# Supplementary Note: Interface Substitutions in a Minibinder Against a Putative Quinol Monooxygenase

## The site and the starting binder

The most distinctive residue of this site is the methionine that begins the target chain, a flexible, greasy side chain lying in a loop beside a leucine on a neighboring strand. The target is a putative quinol monooxygenase from Micrococcales. The binder is a helical minibinder of 87 residues.

Target sequence: MYSVWVTLQVIAERETHFREAIAANAAASITDEPGCLSFDVIELDPEKLVFAFYERYASPEAFHEAHRQTPHYCEWRKAVETDVVPGSQVVTTGNLWLQK

Starting binder sequence: SSAEEAAKALYEYGKSVDESLVREILQSAYQVLKNRGFEKGRKKLKRAVEALLPEEVSEKVIEFLDKVKDESSFLKFLLETEKELSQ

Structure prediction before any mutation:
Amino acid sequence: MYSVWVTLQVIAERETHFREAIAANAAASITDEPGCLSFDVIELDPEKLVFAFYERYASPEAFHEAHRQTPHYCEWRKAVETDVVPGSQVVTTGNLWLQK
Amino acid sequence: SSAEEAAKALYEYGKSVDESLVREILQSAYQVLKNRGFEKGRKKLKRAVEALLPEEVSEKVIEFLDKVKDESSFLKFLLETEKELSQ
Repeated sequence: MYSVWVTLQVIAERETHFREAIAANAAASITDEPGCLSFDVIELDPEKLVFAFYERYASPEAFHEAHRQTPHYCEWRKAVETDVVPGSQVVTTGNLWLQK
Repeated sequence: SSAEEAAKALYEYGKSVDESLVREILQSAYQVLKNRGFEKGRKKLKRAVEALLPEEVSEKVIEFLDKVKDESSFLKFLLETEKELSQ
């Protein structure tokens, strides 16, 4: 299991488009990718529009290769270019060490 | 039945080899079923077992999944398999 933590800040004027874009990406990721096993979208700061995504993949390859080559990821990347504060997106990854 | 054999293949593999992977596969299929419906949930489980589990296990599960016709039977399978995995 491979965990992915993403944080980013949304451009205020783009909030509605962003919410639609991430909902579509999350839904397509879990539905169409055999190796995407969880995709949660979290509001860290509703006033500043800071979001986190918590994603779990079967392997590093399921994220770095398979997920990043999907059509829905390509559409998501276009939304990032217009909706996310430049330089605010941080992606942190790790292997699952302990799960109870 | 093919449902019982598929469930047994999954929970025995989970208990002996990788419980977290099997649990996550089952939970992901359940989430797709709940949010996107029976056909999408069934397809998710079929694709996941085919891609992530050994052929000996995945073949038994796919045999059941190709035969299941309704949401209630599919949901029963998910719940009973998870129950057995957690015992």

All structures and all binding outcomes below were computed by a model that judged predicted interfaces; none was measured.

The target's Met1 and Leu37 formed a nonpolar patch with Ala58 nearby, bordered by the polar Arg56 and Gln99. Farther along lay a helix containing Ala26, Ala27, Ile30 and Thr31, followed by the acidic Asp32 and Glu33 and then Pro34. Binder helix 2 spanned much of this surface, and helix 3 covered the Ile30 to Pro34 end and Ala58. Every substitution below was made in the binder, on the best design so far, called the incumbent.

## The Met1–Leu37 patch and its surroundings

Trial 1 combined Leu21→Asn + Glu24→Ser on helix 2. The double variant was predicted to bind more weakly than the incumbent, which was retained. Leu21 had lightly touched the target's Met1, Leu37 and Ala58; Asn21 lost the touch on Ala58. Glu24 had packed on Met1 and Leu37, paired with Arg56 and hydrogen-bonded to Gln99. Ser24 kept the packing and a hydrogen bond to Arg56 only. A polar Asn beside a nonpolar patch may have contributed, but the two effects were not separated.

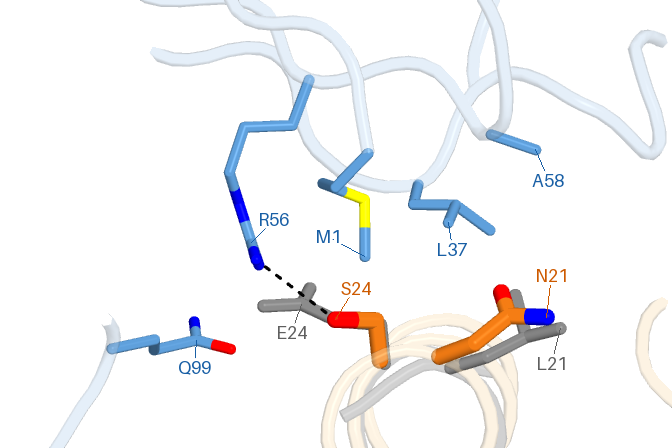
Leu21→Asn and Glu24→Ser, with the old side chains in gray, the new ones in orange and target residues Met1, Leu37, Arg56, Ala58 and Gln99 in blue. These views use one predicted model apiece and draw its polar contacts as dashes; the discussion ignores those that don't recur across predictions.

Trial 2 combined Arg36→Glu on helix 2 + Leu52→Lys on helix 3. With this pair, the binder's predicted hold on the target loosened greatly, and the incumbent stayed. Arg36 had hydrogen-bonded to the target's Thr31, and Leu52 had packed on Ala58. The model could not place the variant reliably, so its new contacts are unknown. Negative charge near the target's Asp32 and positive charge against Ala58 are both plausible causes.

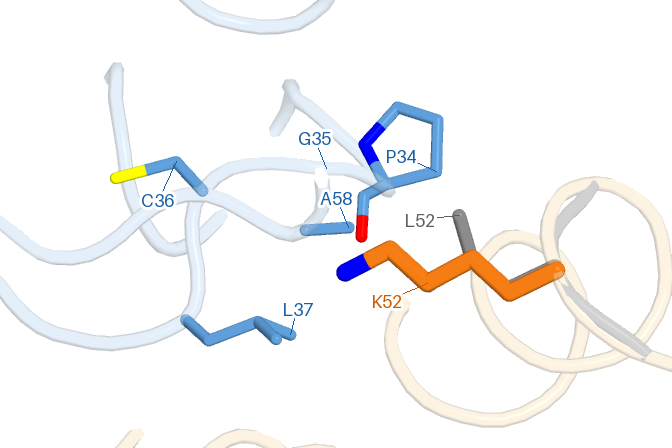
Leu52→Lys laid onto the earlier design's pose, near target residues Pro34, Cys36, Leu37 and Ala58.

Trial 3 combined Glu24→Ala + Asn35→Phe, both on helix 2. The pair boosted predicted affinity for the target and became the incumbent. Ala24 still packed on the target's Met1 and Leu37, but gave up the salt bridge with Arg56 and the hydrogen bond to Gln99. Binder Gln27 now hydrogen-bonded to Arg56. Neither Asn35 nor Phe35 made a steady contact. The listed contacts do not clearly explain the gain, nor show which substitution produced it.

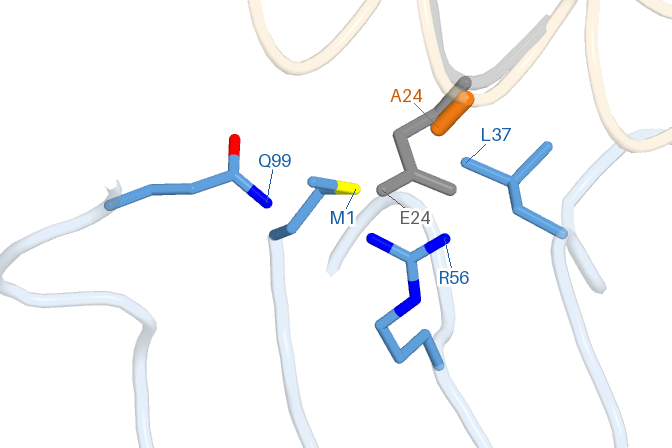
Glu24→Ala beside target residues Met1, Leu37, Arg56 and Gln99.

## Around Ile30, Thr31 and Asp32

Trial 4 combined Val32→Gly on helix 2 + Arg47→His on helix 3. Against the incumbent, this variant was predicted to bind more tightly, and it was carried forward. Val32 had packed on the target's Ile30 and Thr31, which Gly32 only grazed. His47 kept the packing on Pro34 but lost Arg47's hydrogen bond to the backbone of Asp32. Elsewhere, binder Gln31 gained a hydrogen bond to the backbone of Phe39, Phe35 packed on Ala26, and Arg36 packed on Ala27. Ser20, Ser28 and Ala51 each lost a contact. The smaller residue at position 32 may have allowed a closer fit nearby.

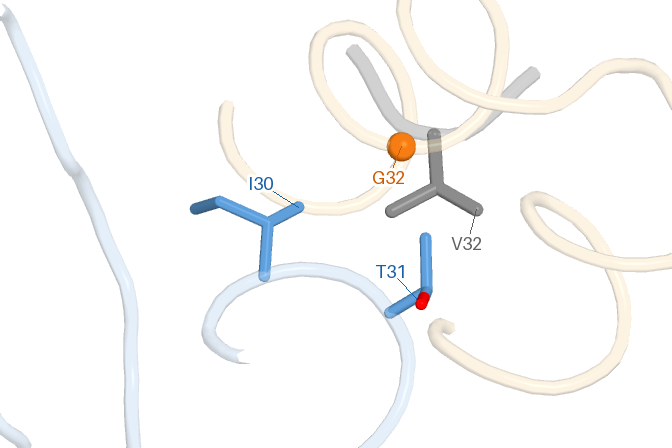
Val32→Gly beside target residues Ile30 and Thr31.

Trial 5 combined Gly14→Ala on helix 1 + Ile25→Val on helix 2. With these changes, the predicted hold on the target was essentially unchanged, and the incumbent stayed. Position 14 made no steady contact in either form. Ile25 and Val25 both touched the target's Leu37 only lightly, in keeping with a modest change between two nonpolar side chains.

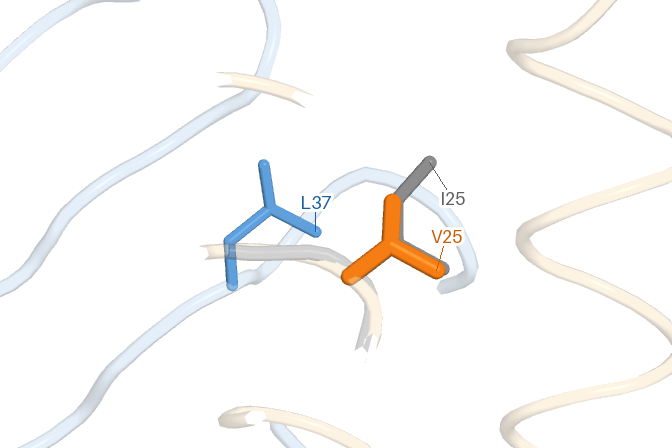
Ile25→Val beside target residue Leu37.

Trial 6 combined Gln31→Tyr + Arg36→Lys on helix 2, Lys44→Glu on helix 3 and Glu82→Tyr on helix 5. The set severely compromised predicted affinity and was not kept. Gln31 had packed on the target's Ile30 and bonded to the backbone of Phe39. Arg36 had packed on Ala27, Ala28 and Thr31, hydrogen-bonded to Thr31 and paired with Asp32. Lys44 had packed on Ile30 and bonded to the backbones of Ile30, Glu33 and Cys36; Glu82 had no steady contact. No dependable interface was modelled for the variant. Reversing the charge at position 44, near acidic Glu33, is one likely contributor among four changes.

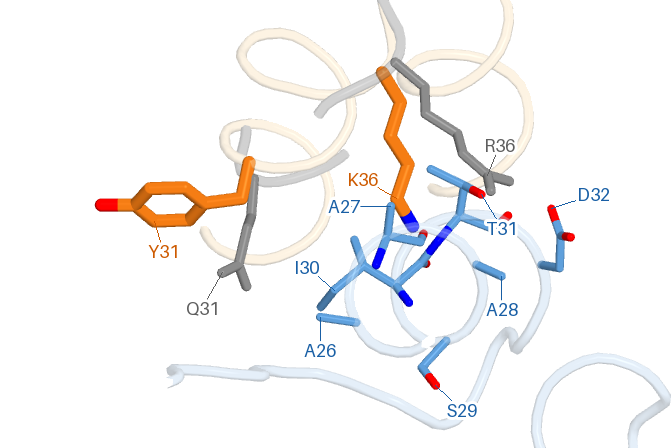
Gln31→Tyr and Arg36→Lys laid onto the earlier design's pose, near target residues Ala27, Ala28, Ile30, Thr31 and Asp32.

## The Phe39 backbone and the Ala26–Ala27 surface

Trial 7 combined Ile25→Tyr + Gln31→Asn on helix 2. This variant was predicted to bind far more weakly than the incumbent, which remained in place. Ile25 had only brushed the target's Leu37, whereas Gln31 had packed on Ile30 and bonded to the backbone of Phe39. The modelled placement of the variant was too uncertain to read. Tyr25 may have been too bulky, or Asn31 too short to replace Gln; the pair leaves this open.

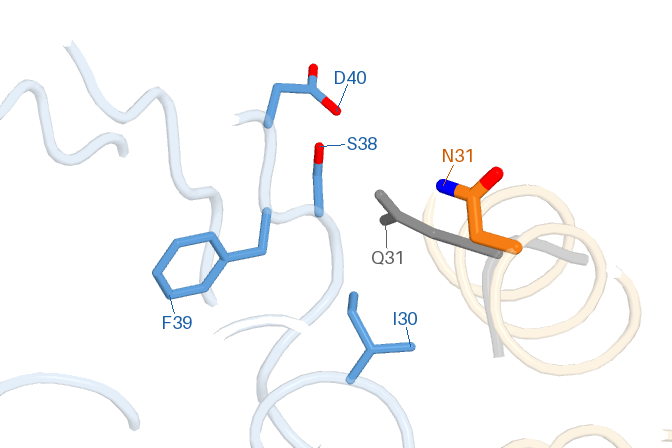
Gln31→Asn laid onto the earlier design's pose, near target residues Ile30, Ser38, Phe39 and Asp40.

Trial 8 combined Ala24→Glu + Gln31→Phe + Phe35→Arg on helix 2 with Lys69→Glu in a loop. With all four, the predicted hold loosened greatly, and the incumbent stayed. Ala24 had packed on the target's Met1 and Leu37, Gln31 on Ile30 with its bond to the Phe39 backbone, and Phe35 on Ala26, Ala27 and Ile30. Lys69 had no steady contact. The variant's interface could not be resolved. A charged Arg35 in place of an aromatic side chain on a nonpolar surface probably fitted poorly, though its share of the loss is unknown.

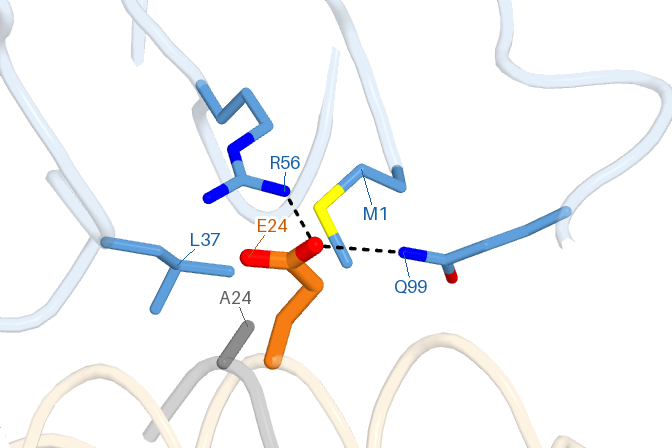
Ala24→Glu beside target residues Met1, Leu37, Arg56 and Gln99.

Trial 9 combined Ser20→Asn + Phe35→His on helix 2. The pair strongly compromised predicted affinity and was dropped. Asn20 packed on the target's Gln99, where Ser20 had made only light contacts. His35 lost Phe35's packing on Ala26, Ala27 and Ile30. Binder Gln27 also lost its bond to Arg56, and Gln31 its contacts with Ile30 and the Phe39 backbone. The smaller, more polar His was probably a poor substitute for Phe here.

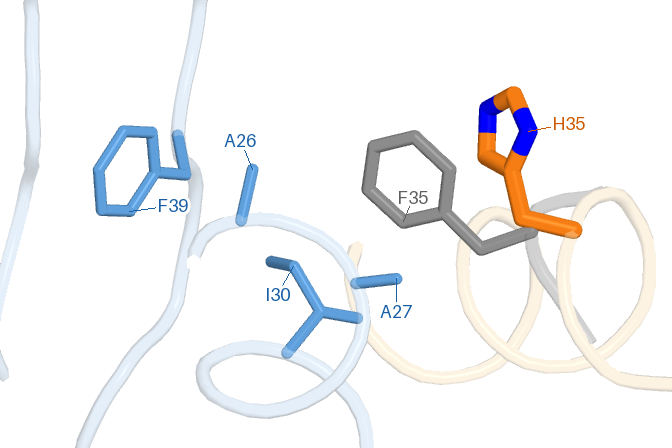
Phe35→His beside target residues Ala26, Ala27, Ile30 and Phe39.

## Met1, Ala58 and the Pro34 edge

Trial 10 combined Ala7→Arg on helix 1 with Leu21→Phe + Ile25→Val + Gln27→Gly on helix 2. This variant was predicted to bind more tightly than the incumbent and replaced it. Leu21 had lightly touched the target's Leu37; Phe21 packed on Met1, Leu37 and Ala58. Gly27 lost the hydrogen bond to Arg56, while Ser20 gained packing on Gln99. Position 7 made no steady contact, and position 25 still only skimmed Leu37. The larger aromatic side chain at position 21 plausibly helped, but was not tested alone.

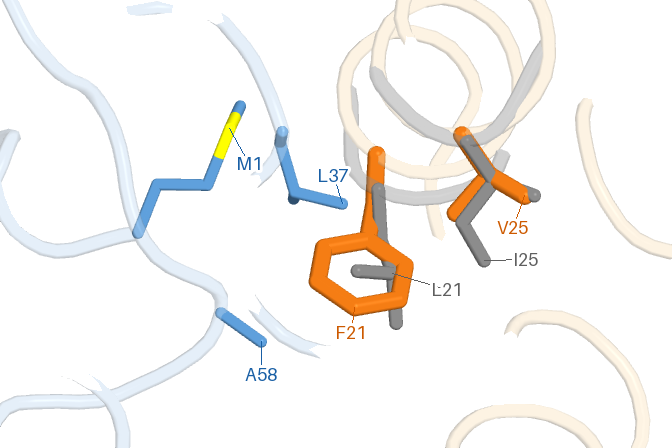
Leu21→Phe and Ile25→Val beside target residues Met1, Leu37 and Ala58.

Trial 11 combined Ala24→Glu on helix 2 + Lys44→Glu on helix 3. With this pair, the predicted hold on the target fell away sharply, and the incumbent stayed. Ala24 had packed on the target's Met1 and Leu37. Lys44 had packed on Ile30 and Pro34 and bonded to the backbones of Ile30, Glu33 and Cys36. The variant yielded no reliable interface. Negative charge at position 44, close to Glu33, offers a plausible explanation.

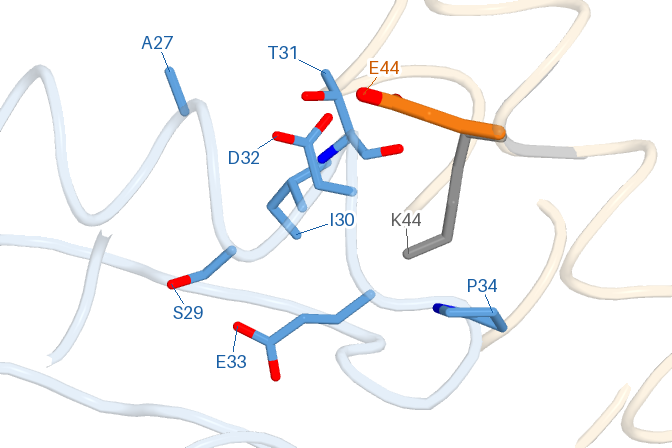
Lys44→Glu laid onto the earlier design's pose, near target residues Ile30, Asp32, Glu33 and Pro34.

Trial 12 combined Ser28→Ile on helix 2 + Lys40→Asn on helix 3. The pair greatly reduced predicted affinity and was not adopted. Ser28 had packed on the target's Leu37, and Lys40 on Thr31. The variant could not be positioned with confidence. Ile28 may have been too large for its space, though the shorter Asn40 could also have contributed.

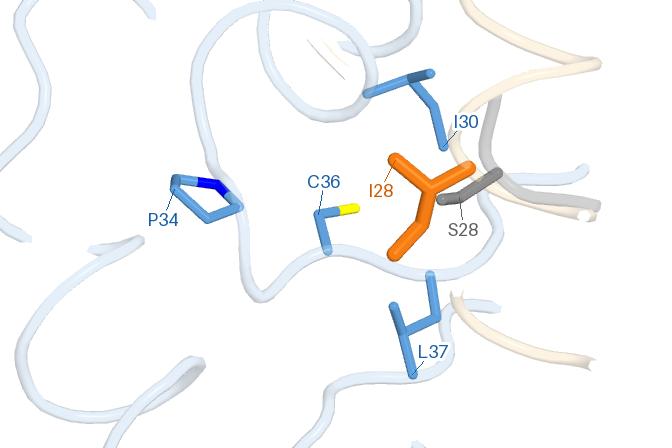
Ser28→Ile laid onto the earlier design's pose, near target residues Ile30, Pro34, Cys36 and Leu37.

Trial 13 combined Ala48→Val + Leu52→Val on helix 3. This variant was predicted to bind much more weakly than the incumbent, which was kept. Ala48 had grazed the target's Pro34, and Leu52 had packed on Ala58. No trustworthy contacts emerged for the new side chains. All the residues involved are nonpolar, so size is the likelier issue: Val is larger than Ala but smaller than Leu.

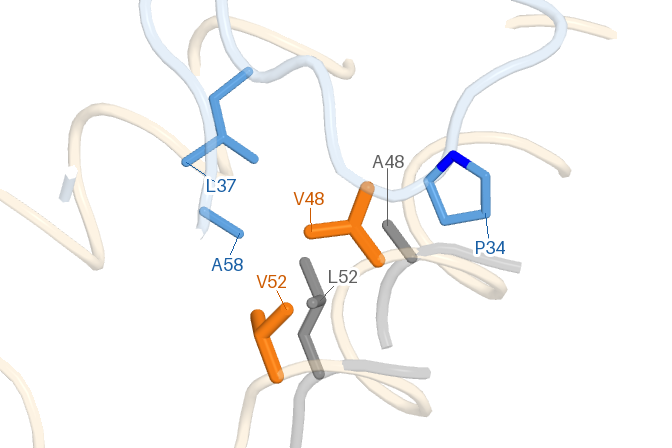
Ala48→Val and Leu52→Val beside target residues Pro34, Leu37 and Ala58.

## From Leu37 across to Asp32

Trial 14 combined Phe21→Met + Gln31→Gly on helix 2. With both in place, the predicted hold loosened greatly, and the incumbent stayed. Met21 kept packing on the target's Ala58 but lost Met1 and Leu37. Gly31 lost Gln31's bonds to Asp40 and the Phe39 backbone, and barely reached Ile30. Ser20 exchanged packing on Gln99 for a hydrogen bond, and Lys40 gained a salt bridge with Asp32. These gains evidently did not compensate, perhaps because Gly has no side chain to replace Gln's contacts.

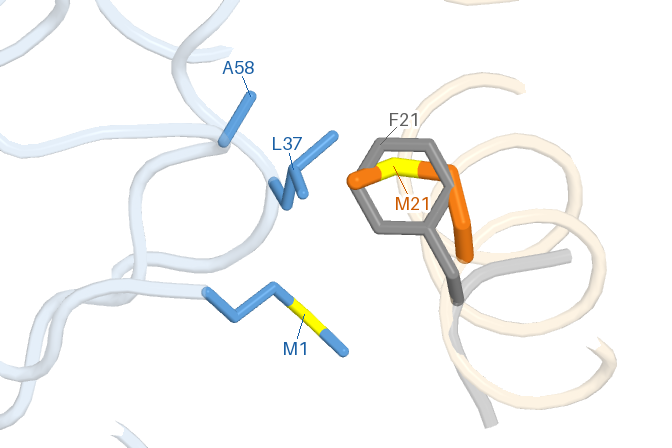
Phe21→Met beside target residues Met1, Leu37 and Ala58.

Trial 15 combined Ser28→Tyr + Arg36→Phe on helix 2. The pair severely compromised predicted affinity and was rejected. Ser28 had packed on the target's Leu37; Arg36 had packed on Ala27, Ala28 and Thr31, hydrogen-bonded to Thr31 and paired with Asp32. The variant's binding arrangement remained unresolved. Phe36 cannot form a salt bridge, and Tyr28 is much larger than Ser, so either may have done harm.

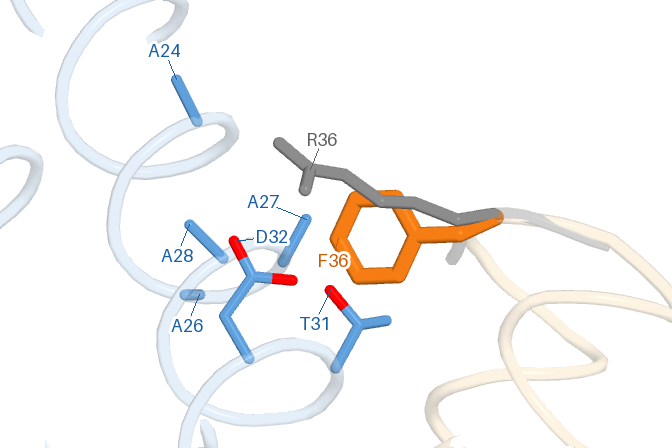
Arg36→Phe laid onto the earlier design's pose, near target residues Ala27, Ala28, Thr31 and Asp32.

Trial 16 combined Ser20→Glu + Phe21→Tyr + Ala24→Arg on helix 2 with Lys44→Trp on helix 3. This variant was predicted to bind far more weakly than the incumbent, which was retained. The replaced residues had packed on the target's Gln99 (Ser20), on Met1, Leu37 and Ala58 (Phe21), on Met1 and Leu37 (Ala24), and on Ile30 and Pro34 (Lys44). Lys44 had also bonded to three backbone positions. The model offered no firm view of the new contacts. Trp44 lacks the positive charge of Lys near Glu33, but four simultaneous changes prevent any assignment of blame.

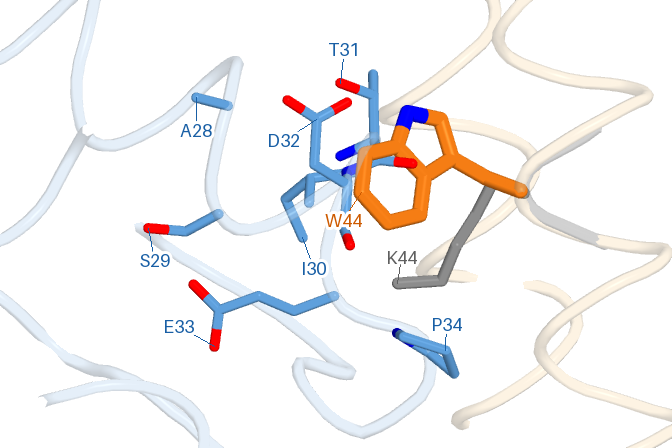
Lys44→Trp laid onto the earlier design's pose, near target residues Ile30, Asp32, Glu33 and Pro34.

Trial 17 combined Arg36→Tyr on helix 2 + Ala51→Gly on helix 3. With this pair, the predicted hold on the target weakened greatly, and the incumbent stayed. Tyr36 packed on the target's Ala27, Ile30 and Thr31 and bonded to the backbone of Ala27, but lost the salt bridge with Asp32 and the hydrogen bond to Thr31. Phe35 lost its packing on Ala26, Ala27 and Ile30, and Gly51 lost a faint touch on Pro34. Loss of the positive charge at position 36 probably mattered.

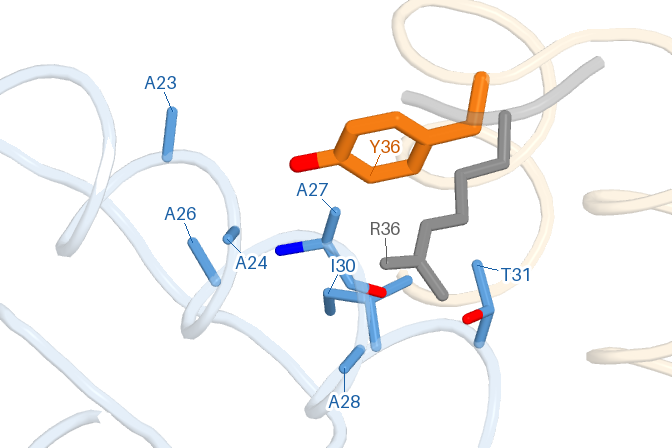
Arg36→Tyr beside target residues Ala26, Ala27, Ala28, Ile30 and Thr31.

## The final interface and what the target favors

The best design was the one established in trial 10, predicted to bind far better than the starting binder. It carried Ala7→Arg + Leu21→Phe + Glu24→Ala + Ile25→Val + Gln27→Gly + Val32→Gly + Asn35→Phe + Arg47→His.

Final binder sequence: SSAEEARKALYEYGKSVDESFVRAVLGSAYQGLKFRGFEKGRKKLKHAVEALLPEEVSEKVIEFLDKVKDESSFLKFLLETEKELSQ

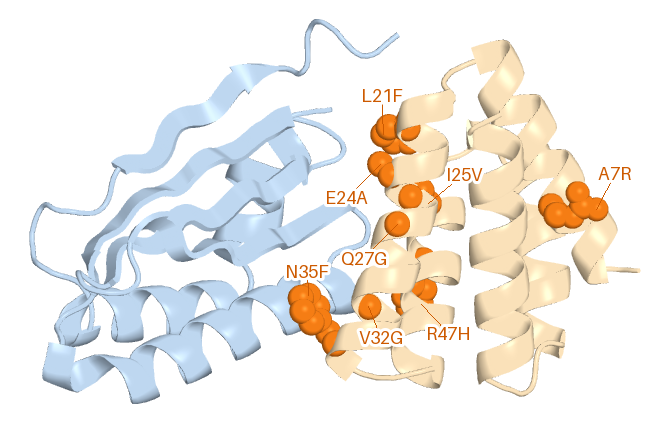
The whole final complex, with the target in pale blue, the binder in pale orange and the side chains that differ from the start as orange spheres.

The predictions favor a nonpolar binder surface over the target's Met1, Leu37 and Ala58: a large aromatic at position 21, a small Ala at 24 and Leu at 52. Asn, Met and Tyr at 21 all appeared in losing variants, as did Ser, Glu and Arg at 24 and Lys and Val at 52. Position 28, against Leu37, appears to want a small residue such as Ser; the variants with Ile or Tyr there fared badly.

Phe at position 35 suits the target's Ala26, Ala27 and Ile30, whereas Arg and His accompanied large predicted losses. Beside it, Gln31 is best retained for its bond to the Phe39 backbone; variants with Asn, Gly, Phe or Tyr all did much worse.

Near the target's acidic Asp32 and Glu33, the predictions favor positive side chains: Arg at 36 and Lys at 44. Charge alone may not suffice at 36, since a losing variant carried Lys there. Acidic or aromatic replacements at either position are best avoided. Lys40, which packs on Thr31, is also worth keeping.

These lessons remain provisional, because every substitution was tested alongside at least one other.